The target is a DUF3048 C-terminal domain-containing protein from an unclassified Paenibacillus.

Target sequence: MKFQLEKYRVSYVYDAESKLYKRYINGDPHKDLDTGEQLTCSNVVILGTEHKVLDDVGRLSVNLEMGGEAILLQQGKVIRGSWIRRADDVIRIIKDNVEVPFYPGKTYFNIVPNKPDFESHIKLE

Starting nanobody, numbered sequentially along the chain: QVQLVETGGGLVQPGGSLRLSCTASGFKYRIPFATWYRQAPGKQRELVAVIFWLVDYQNYTDSVRGRFTISRDNTKNMVYLQMNSLKPEDTAVYYCNVHGTESWGQGTQVTVSS

In silico complex, binder last:
């Protein structure tokens, strides 16, 4: 299974034997600077977010408080749901009104714009 | 074709209240959530409030928290924004947007002036 963000060329490839996702940048293994080993994770989260352009220097403000669409990859499955953030809480992934817990291990969060639509920034193979 | 119609705007005194309505039509898919935005003259459109359909979750930008309440009517594809304790800085054109669309309505003008 392969997942790729269209505009940032970050991709993840699931390895069923290890049950880990291997991280790539522009098609090359994304390696830890200290160990030289490829970065892996148990969970891949994609968050749809509102972006605001700060015109003075071209910086972006990203809303990580208001919720949006989400995809969670874990154990080779694709879970399509929403992300929410209640007051003084962490971001949680919800599917069918039930929280989906993260699998133990590392989680990589990936942020994409809501516009033009969430799915347009995401390619699943 | 997706169509969005905002209504309920008007002129109101500081401290007053208005209820905005948004009617959405032309959807072929379930709507995951809806959002109210506002845009004051010469400023960028800013996010105001969000409401979800399939989870009991709403949220607000800090400047309206405690004063505005977003709600929905599942049977009519309607989204509302109850605006209480209005301030001059709330003056703007208010737009609804149903996520999954680039379409925007004409908006509804809210003017808070003494």
């Amino acid at each position: 299974m392969k997942f790729q963000l269209e505009k940032y060329r970050v991709s993840y490839v699931y390895d069923a034997e290890s049950k880990l996702y291997k991280r790539y940048i522009n098609g090359d293994p994304h390696k830890d600077l200290d160990t030289g080993e490829q970065l892996t994770c148990s969970n891949v989260v994609i968050l749809g977010t509102e972006h605001k352009v700060l015109d003075d220097v071209g910086r972006l403000s990203v809303n990580l408080e208001m919720g949006g669409e989400a995809i969670l990859l874990q154990q080779g499955k694709v879970i399509r749901g929403s992300w929410i953030r209640r007051a003084d809480d962490v971001i949680r992934i919800i599917k069918d009104n039930v929280e989906v817990p993260f699998y133990p291990g590392k989680t990589y969060f990936n942020i994409v714009p809501n516009k033009p639509d969430f799915e347009s920034h995401i390619k699943l193979e | 074709q997706v169509q969005l119609v905002e209504t309920g705007g008007g002129l109101v005194q500081p401290g007053g209240s208005l209820r905005l309505s948004c009617t959405a039509s032309g959807f072929k898919y379930r709507i995951p959530f809806a959002t109210w935005y506002r845009q004051a003259p010469g400023k960028q459109r800013e996010l105001v409030a969000v409401i979800f359909w399939l989870v009991d979750y709403q949220n607000y930008t800090d400047s309206v928290r405690g004063r505005f309440t977003i709600s929905r009517d599942n049977t009519k594809n309607m989204v509302y924004l109850q605006m209480n304790s209005l301030k001059p800085e709330d003056t703007a054109v208010y737009y609804c947007n149903v996520h999954g669309t680039e379409s925007w309505g004409q908006g509804t003008q809210v003017t808070v002036s003494s």

All structures here are computed, and every effect on binding is a prediction drawn from them, not a measurement.

The first design puts Y57A into the nanobody's CDR2, and my read is a large predicted loss in affinity against the parent, meaning the best design so far. Y57 hydrogen-bonds to the backbone of target E65 and R85 and rests against M66, I84, R85 and R86. Alanine has neither the ring nor the hydroxyl, and no reliable binding pose emerges.

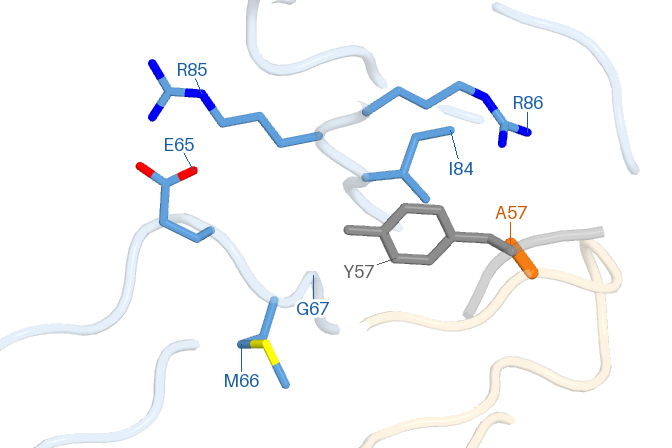
Y57A laid onto the parent's pose, with the old side chain gray, the new one orange, and target residues, including E65, M66 and R85, blue. Throughout, dashed lines are the polar contacts of just the one model drawn; only those that persist from model to model count as bonds in the text.

With P32A and Y57K together, predicted affinity falls sharply. Binder P32, in CDR1, has no consistent contact to lose, whereas a flexible, charged lysine is an unlikely substitute for the tyrosine's flat ring. The pose is again uncertain. I suspect Y57K, though the two edits are not separated.

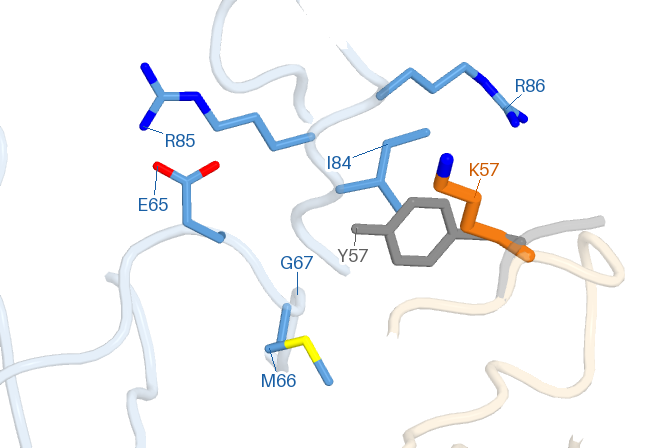
Y57K laid onto the parent's pose, among target E65 to G67 and I84 to R86.

F52E, in CDR2, renders the modelled binder far less sticky. F52 lies against target G67 and S82, and the glutamate variant cannot be placed with confidence. A charge probably pays dearly for shedding water where a nonpolar ring sits comfortably.

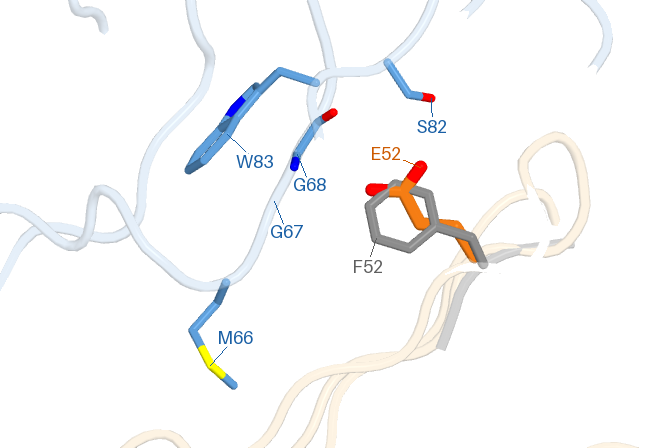
F52E laid onto the parent's pose, near target G67, S82 and W83.

The predicted interaction of the D56N variant keeps about the parent's strength. This CDR2 residue hydrogen-bonds to target R86 through its own backbone both before and after the edit, so its charge seems dispensable. The parent stays.

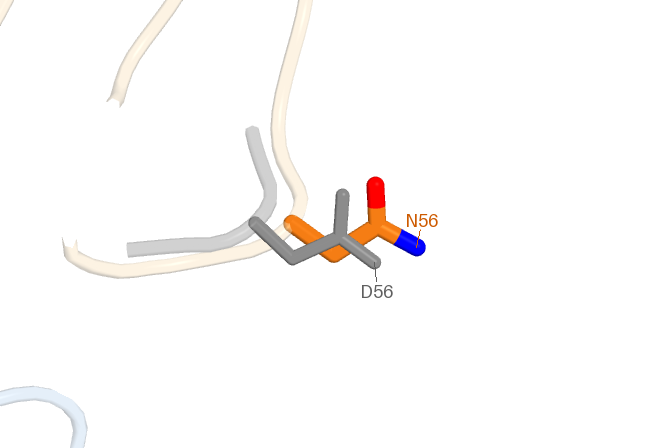
D56N, with no target residue near enough to draw.

L54W with D56G, both in CDR2, appears detrimental to predicted binding. In the parent, L54 only grazes target N97 and D56 makes its backbone bond to target R86, while the variant has no trustworthy pose. The tryptophan's bulk or the glycine's flexibility could each be responsible.

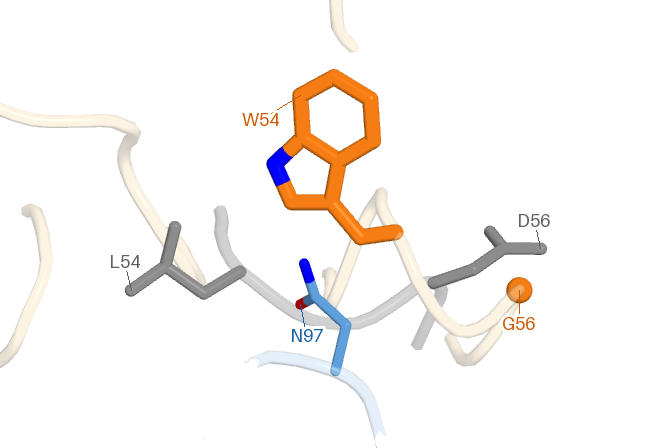
L54W and D56G, with target N97.

Between the parent and the G100R variant, the better predicted binder is the variant. G100, in CDR3, has no lasting contact, but arginine reaches target E69 and forms a salt bridge. Binder V55 also settles against target N97. Pairing a long positive side chain with an acid plausibly explains the gain, and this design becomes the parent.

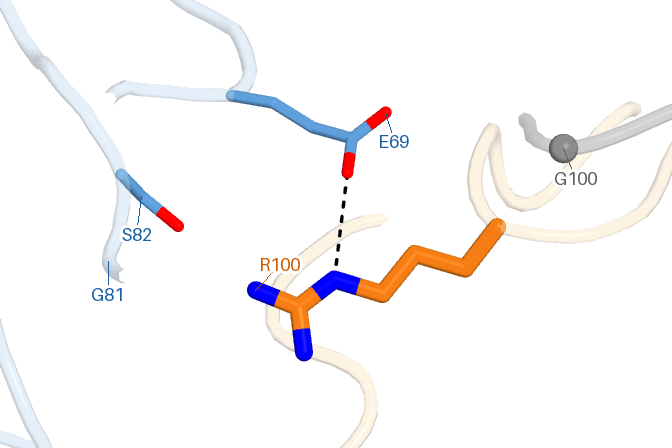
G100R, with target E69, G81 and S82.

My read on E102D, in CDR3, is no real difference in predicted affinity. E102 presses against target D117, bringing like charges together, while the shorter aspartate rests on target P116 instead. Any relief from repulsion seems too small to matter here, and the edit is not kept.

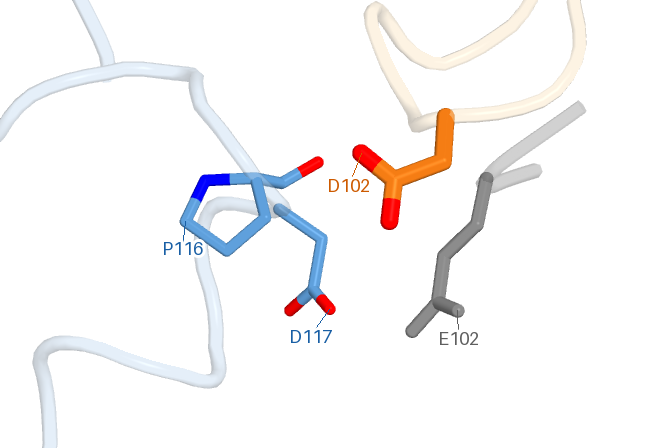
E102D, with target P116 and D117.

When D56G accompanies E102D, affinity is expected to decrease. D102 again meets target P116, but G56 now only brushes target R86, and the backbone bond to that arginine passes to binder V55. Since E102D alone is neutral on this parent, glycine is the likely liability, perhaps because it loosens the loop beside binder Y57.

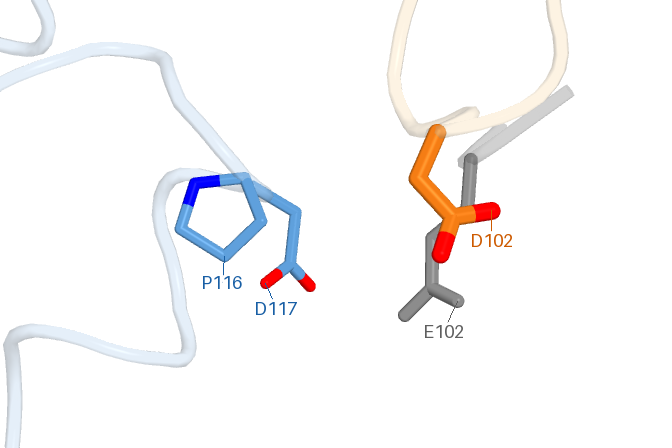
E102D in the paired design, with target P116 and D117.

F52L makes the binder much less sticky in the prediction. In the current parent, the ring covers target S82 and I84, whereas leucine reaches only I84. Binder Y57 gains a hydrogen bond to the backbone of target M66, but those from binder Q44 to target V53 and from binder V55 to target N97 disappear. With glutamate also costly here, the position seems to need the ring's broad shape as well as a nonpolar surface.

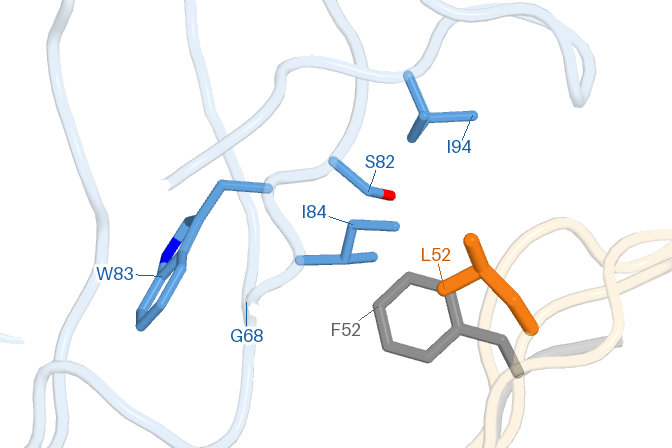
F52L, with target G68, S82, I84 and their neighbors.

The modelled interaction of the H99R variant gains strength over the parent. H99, in CDR3, lies against target E69, and arginine turns that contact into a salt bridge, which suits its greater reach and more dependable charge. Elsewhere, binder L54 picks up target D96 and binder E102 no longer crowds target D117, though binder V55 loses its backbone bond to target N97. The new parent carries H99R and G100R.

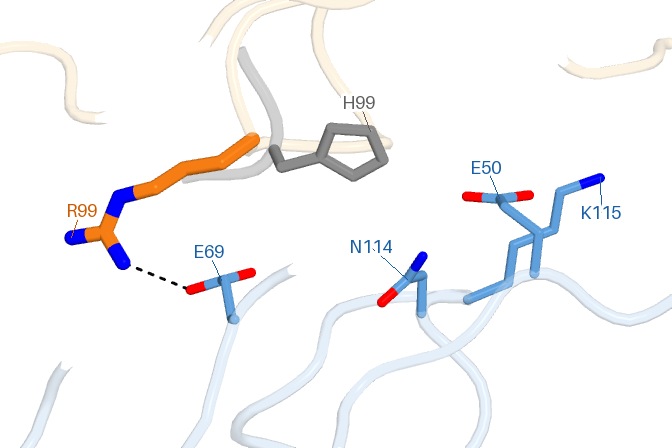
H99R, with target E50, E69, N114 and K115.

P32S with L54T appears inconsequential for predicted binding. S32 gives up the proline's faint contact with target S82. L54 rests on target D96 and N97, while T54 only skims I94 and N97. Binder V55 shifts from target N97 to I94, and binder R99 loses its salt bridge. The contacts do not explain why that loss costs so little, and neither edit is kept.

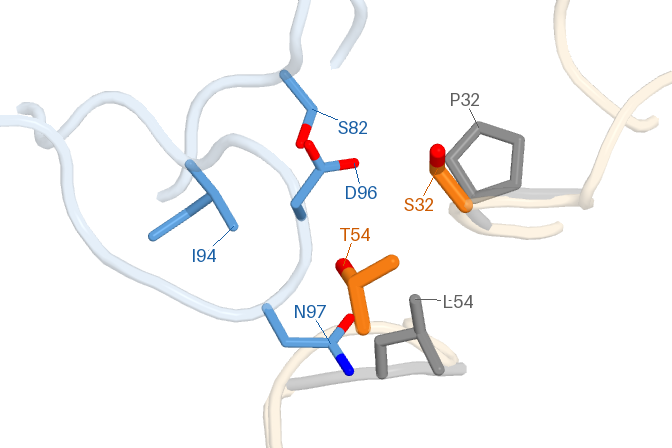
P32S and L54T, with target S82, I94, D96 and N97.

Of the parent and a variant carrying L54V and R99N, the parent is by far the better predicted binder. V54 keeps target N97 but loses D96. The short, neutral N99 has no stable contact to replace the bridge to target E69, and binder E102 again sits near the like charge of target D117. Losing all contact at position 99 is a plausible cause, but L54V may share the blame.

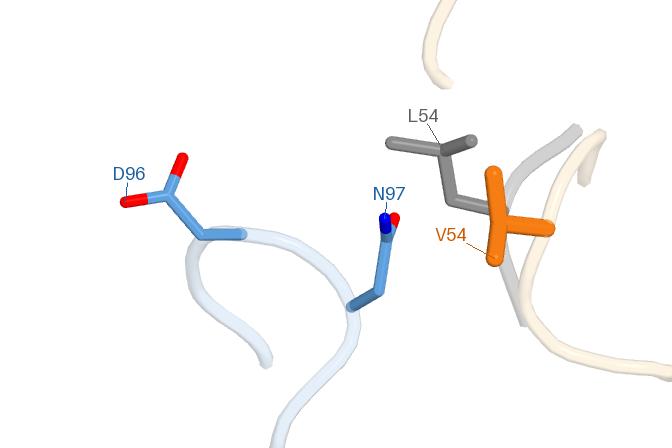
L54V, with target D96 and N97.

For L54T alone, I read the predicted affinity as essentially unchanged. The smaller threonine stays against target N97 and lets go of D96, suggesting that the leucine's extra packing is worth little. The parent remains as it is.

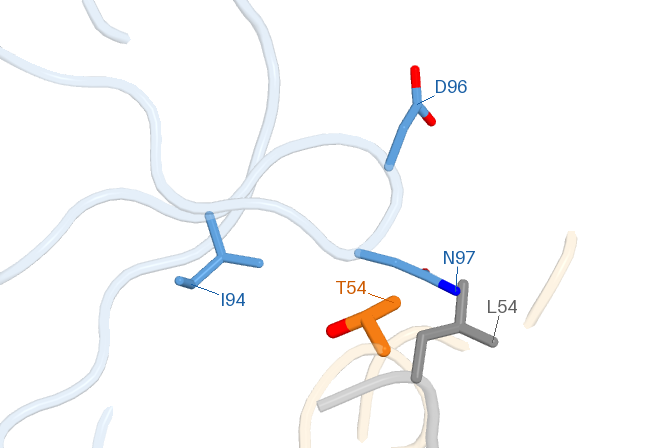
L54T, with target I94, D96 and N97.

With F33L, in CDR1, affinity is expected to drop steeply. F33 spans target G68 and E69, but leucine touches only G68, and binder L54 also slips off target D96. Glycine leaves the target's backbone exposed, and a flat ring probably covers that surface better than a branched chain.

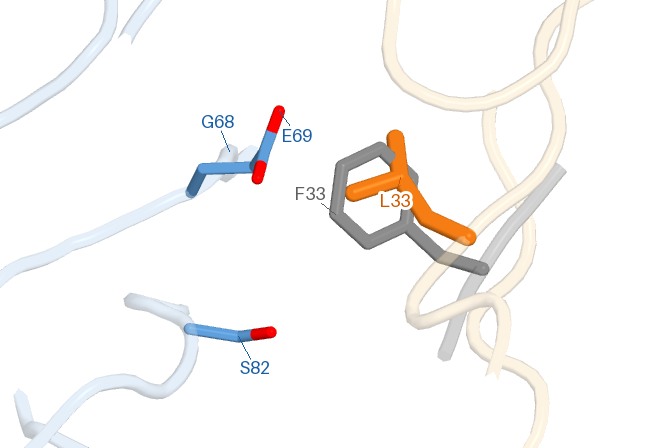
F33L, with target G68, E69 and S82.

L54T with E102D renders the modelled binder stickier. Where leucine simply rests on target D96 and N97, T54 lies against D96 and hydrogen-bonds to its backbone. D102 keeps the glutamate's contact with target P116, adds a backbone-to-backbone bond there, and meets target K115. That lysine also gains hydrogen bonds from binder Y37 and the backbone of binder R100, while binder V55 reaches target I94. Each edit is neutral alone, although E102D is tried alone only before H99R, so the benefit seems to depend on the combination. Both pass into the parent.

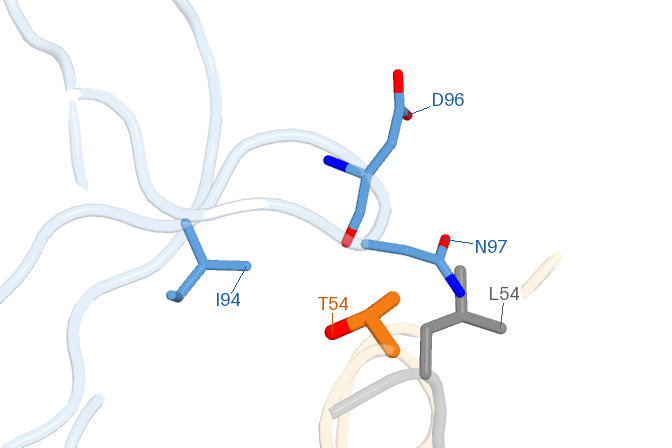
L54T in the paired design, with target I94, D96 and N97.

The computed interaction of the variant with K28T and P32S, both in CDR1, stays level with the parent's. Position 28 has no persistent contact either way, and S32 loses a glancing touch on target S82, which binder F33 now meets. Both positions look peripheral, and neither edit is carried forward.

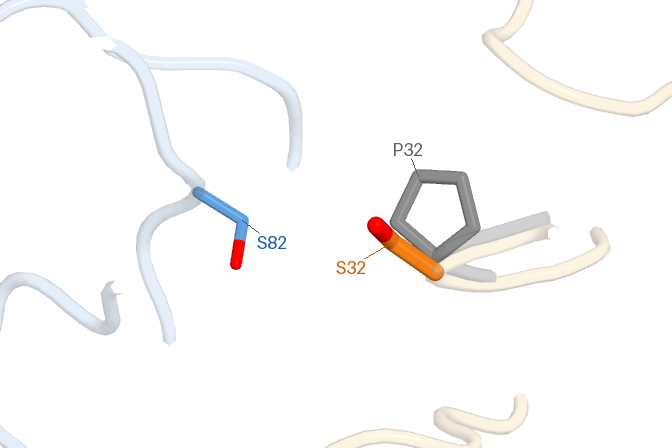
P32S, with target S82.

The best design overall carries L54T, H99R, G100R and E102D. It is predicted to bind far better than the starting nanobody, with a confidently modelled interface.

Final sequence: QVQLVETGGGLVQPGGSLRLSCTASGFKYRIPFATWYRQAPGKQRELVAVIFWTVDYQNYTDSVRGRFTISRDNTKNMVYLQMNSLKPEDTAVYYCNVRRTDSWGQGTQVTVSS

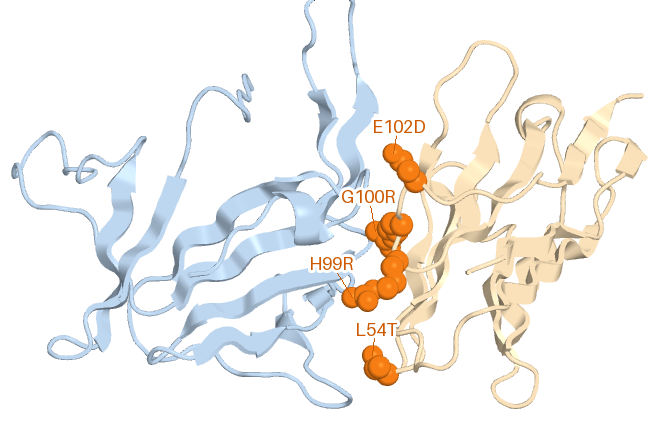
The final complex, with the target pale blue, the binder pale orange, and side chains that differ from the start as orange spheres.

Against this target, the predictions favor aromatic rings at binder positions 33, 52 and 57. F33 covers target G68 and E69, F52 covers target S82 and I84, and Y57 lies along target I84 to R86 while bonding to the backbone of E65 and R85. Unedited framework residues extend the interface: Y37 bonds to target E50 and K115, E46 pairs with target K52, and L47 rests on target M66.

In CDR3, the predictions favor long, positive side chains at 99 and 100. R99 holds the final salt bridge to target E69, while R100 ends up bonding to the backbone of target M66 and G67. A small hydroxyl side chain at binder 54 and a short acid at 102 are favored together. What the predictions advise against is trading any of the three rings for a smaller or charged side chain, putting glycine at 56 and, less certainly, placing a short neutral residue at 99 or a bulky one at 54.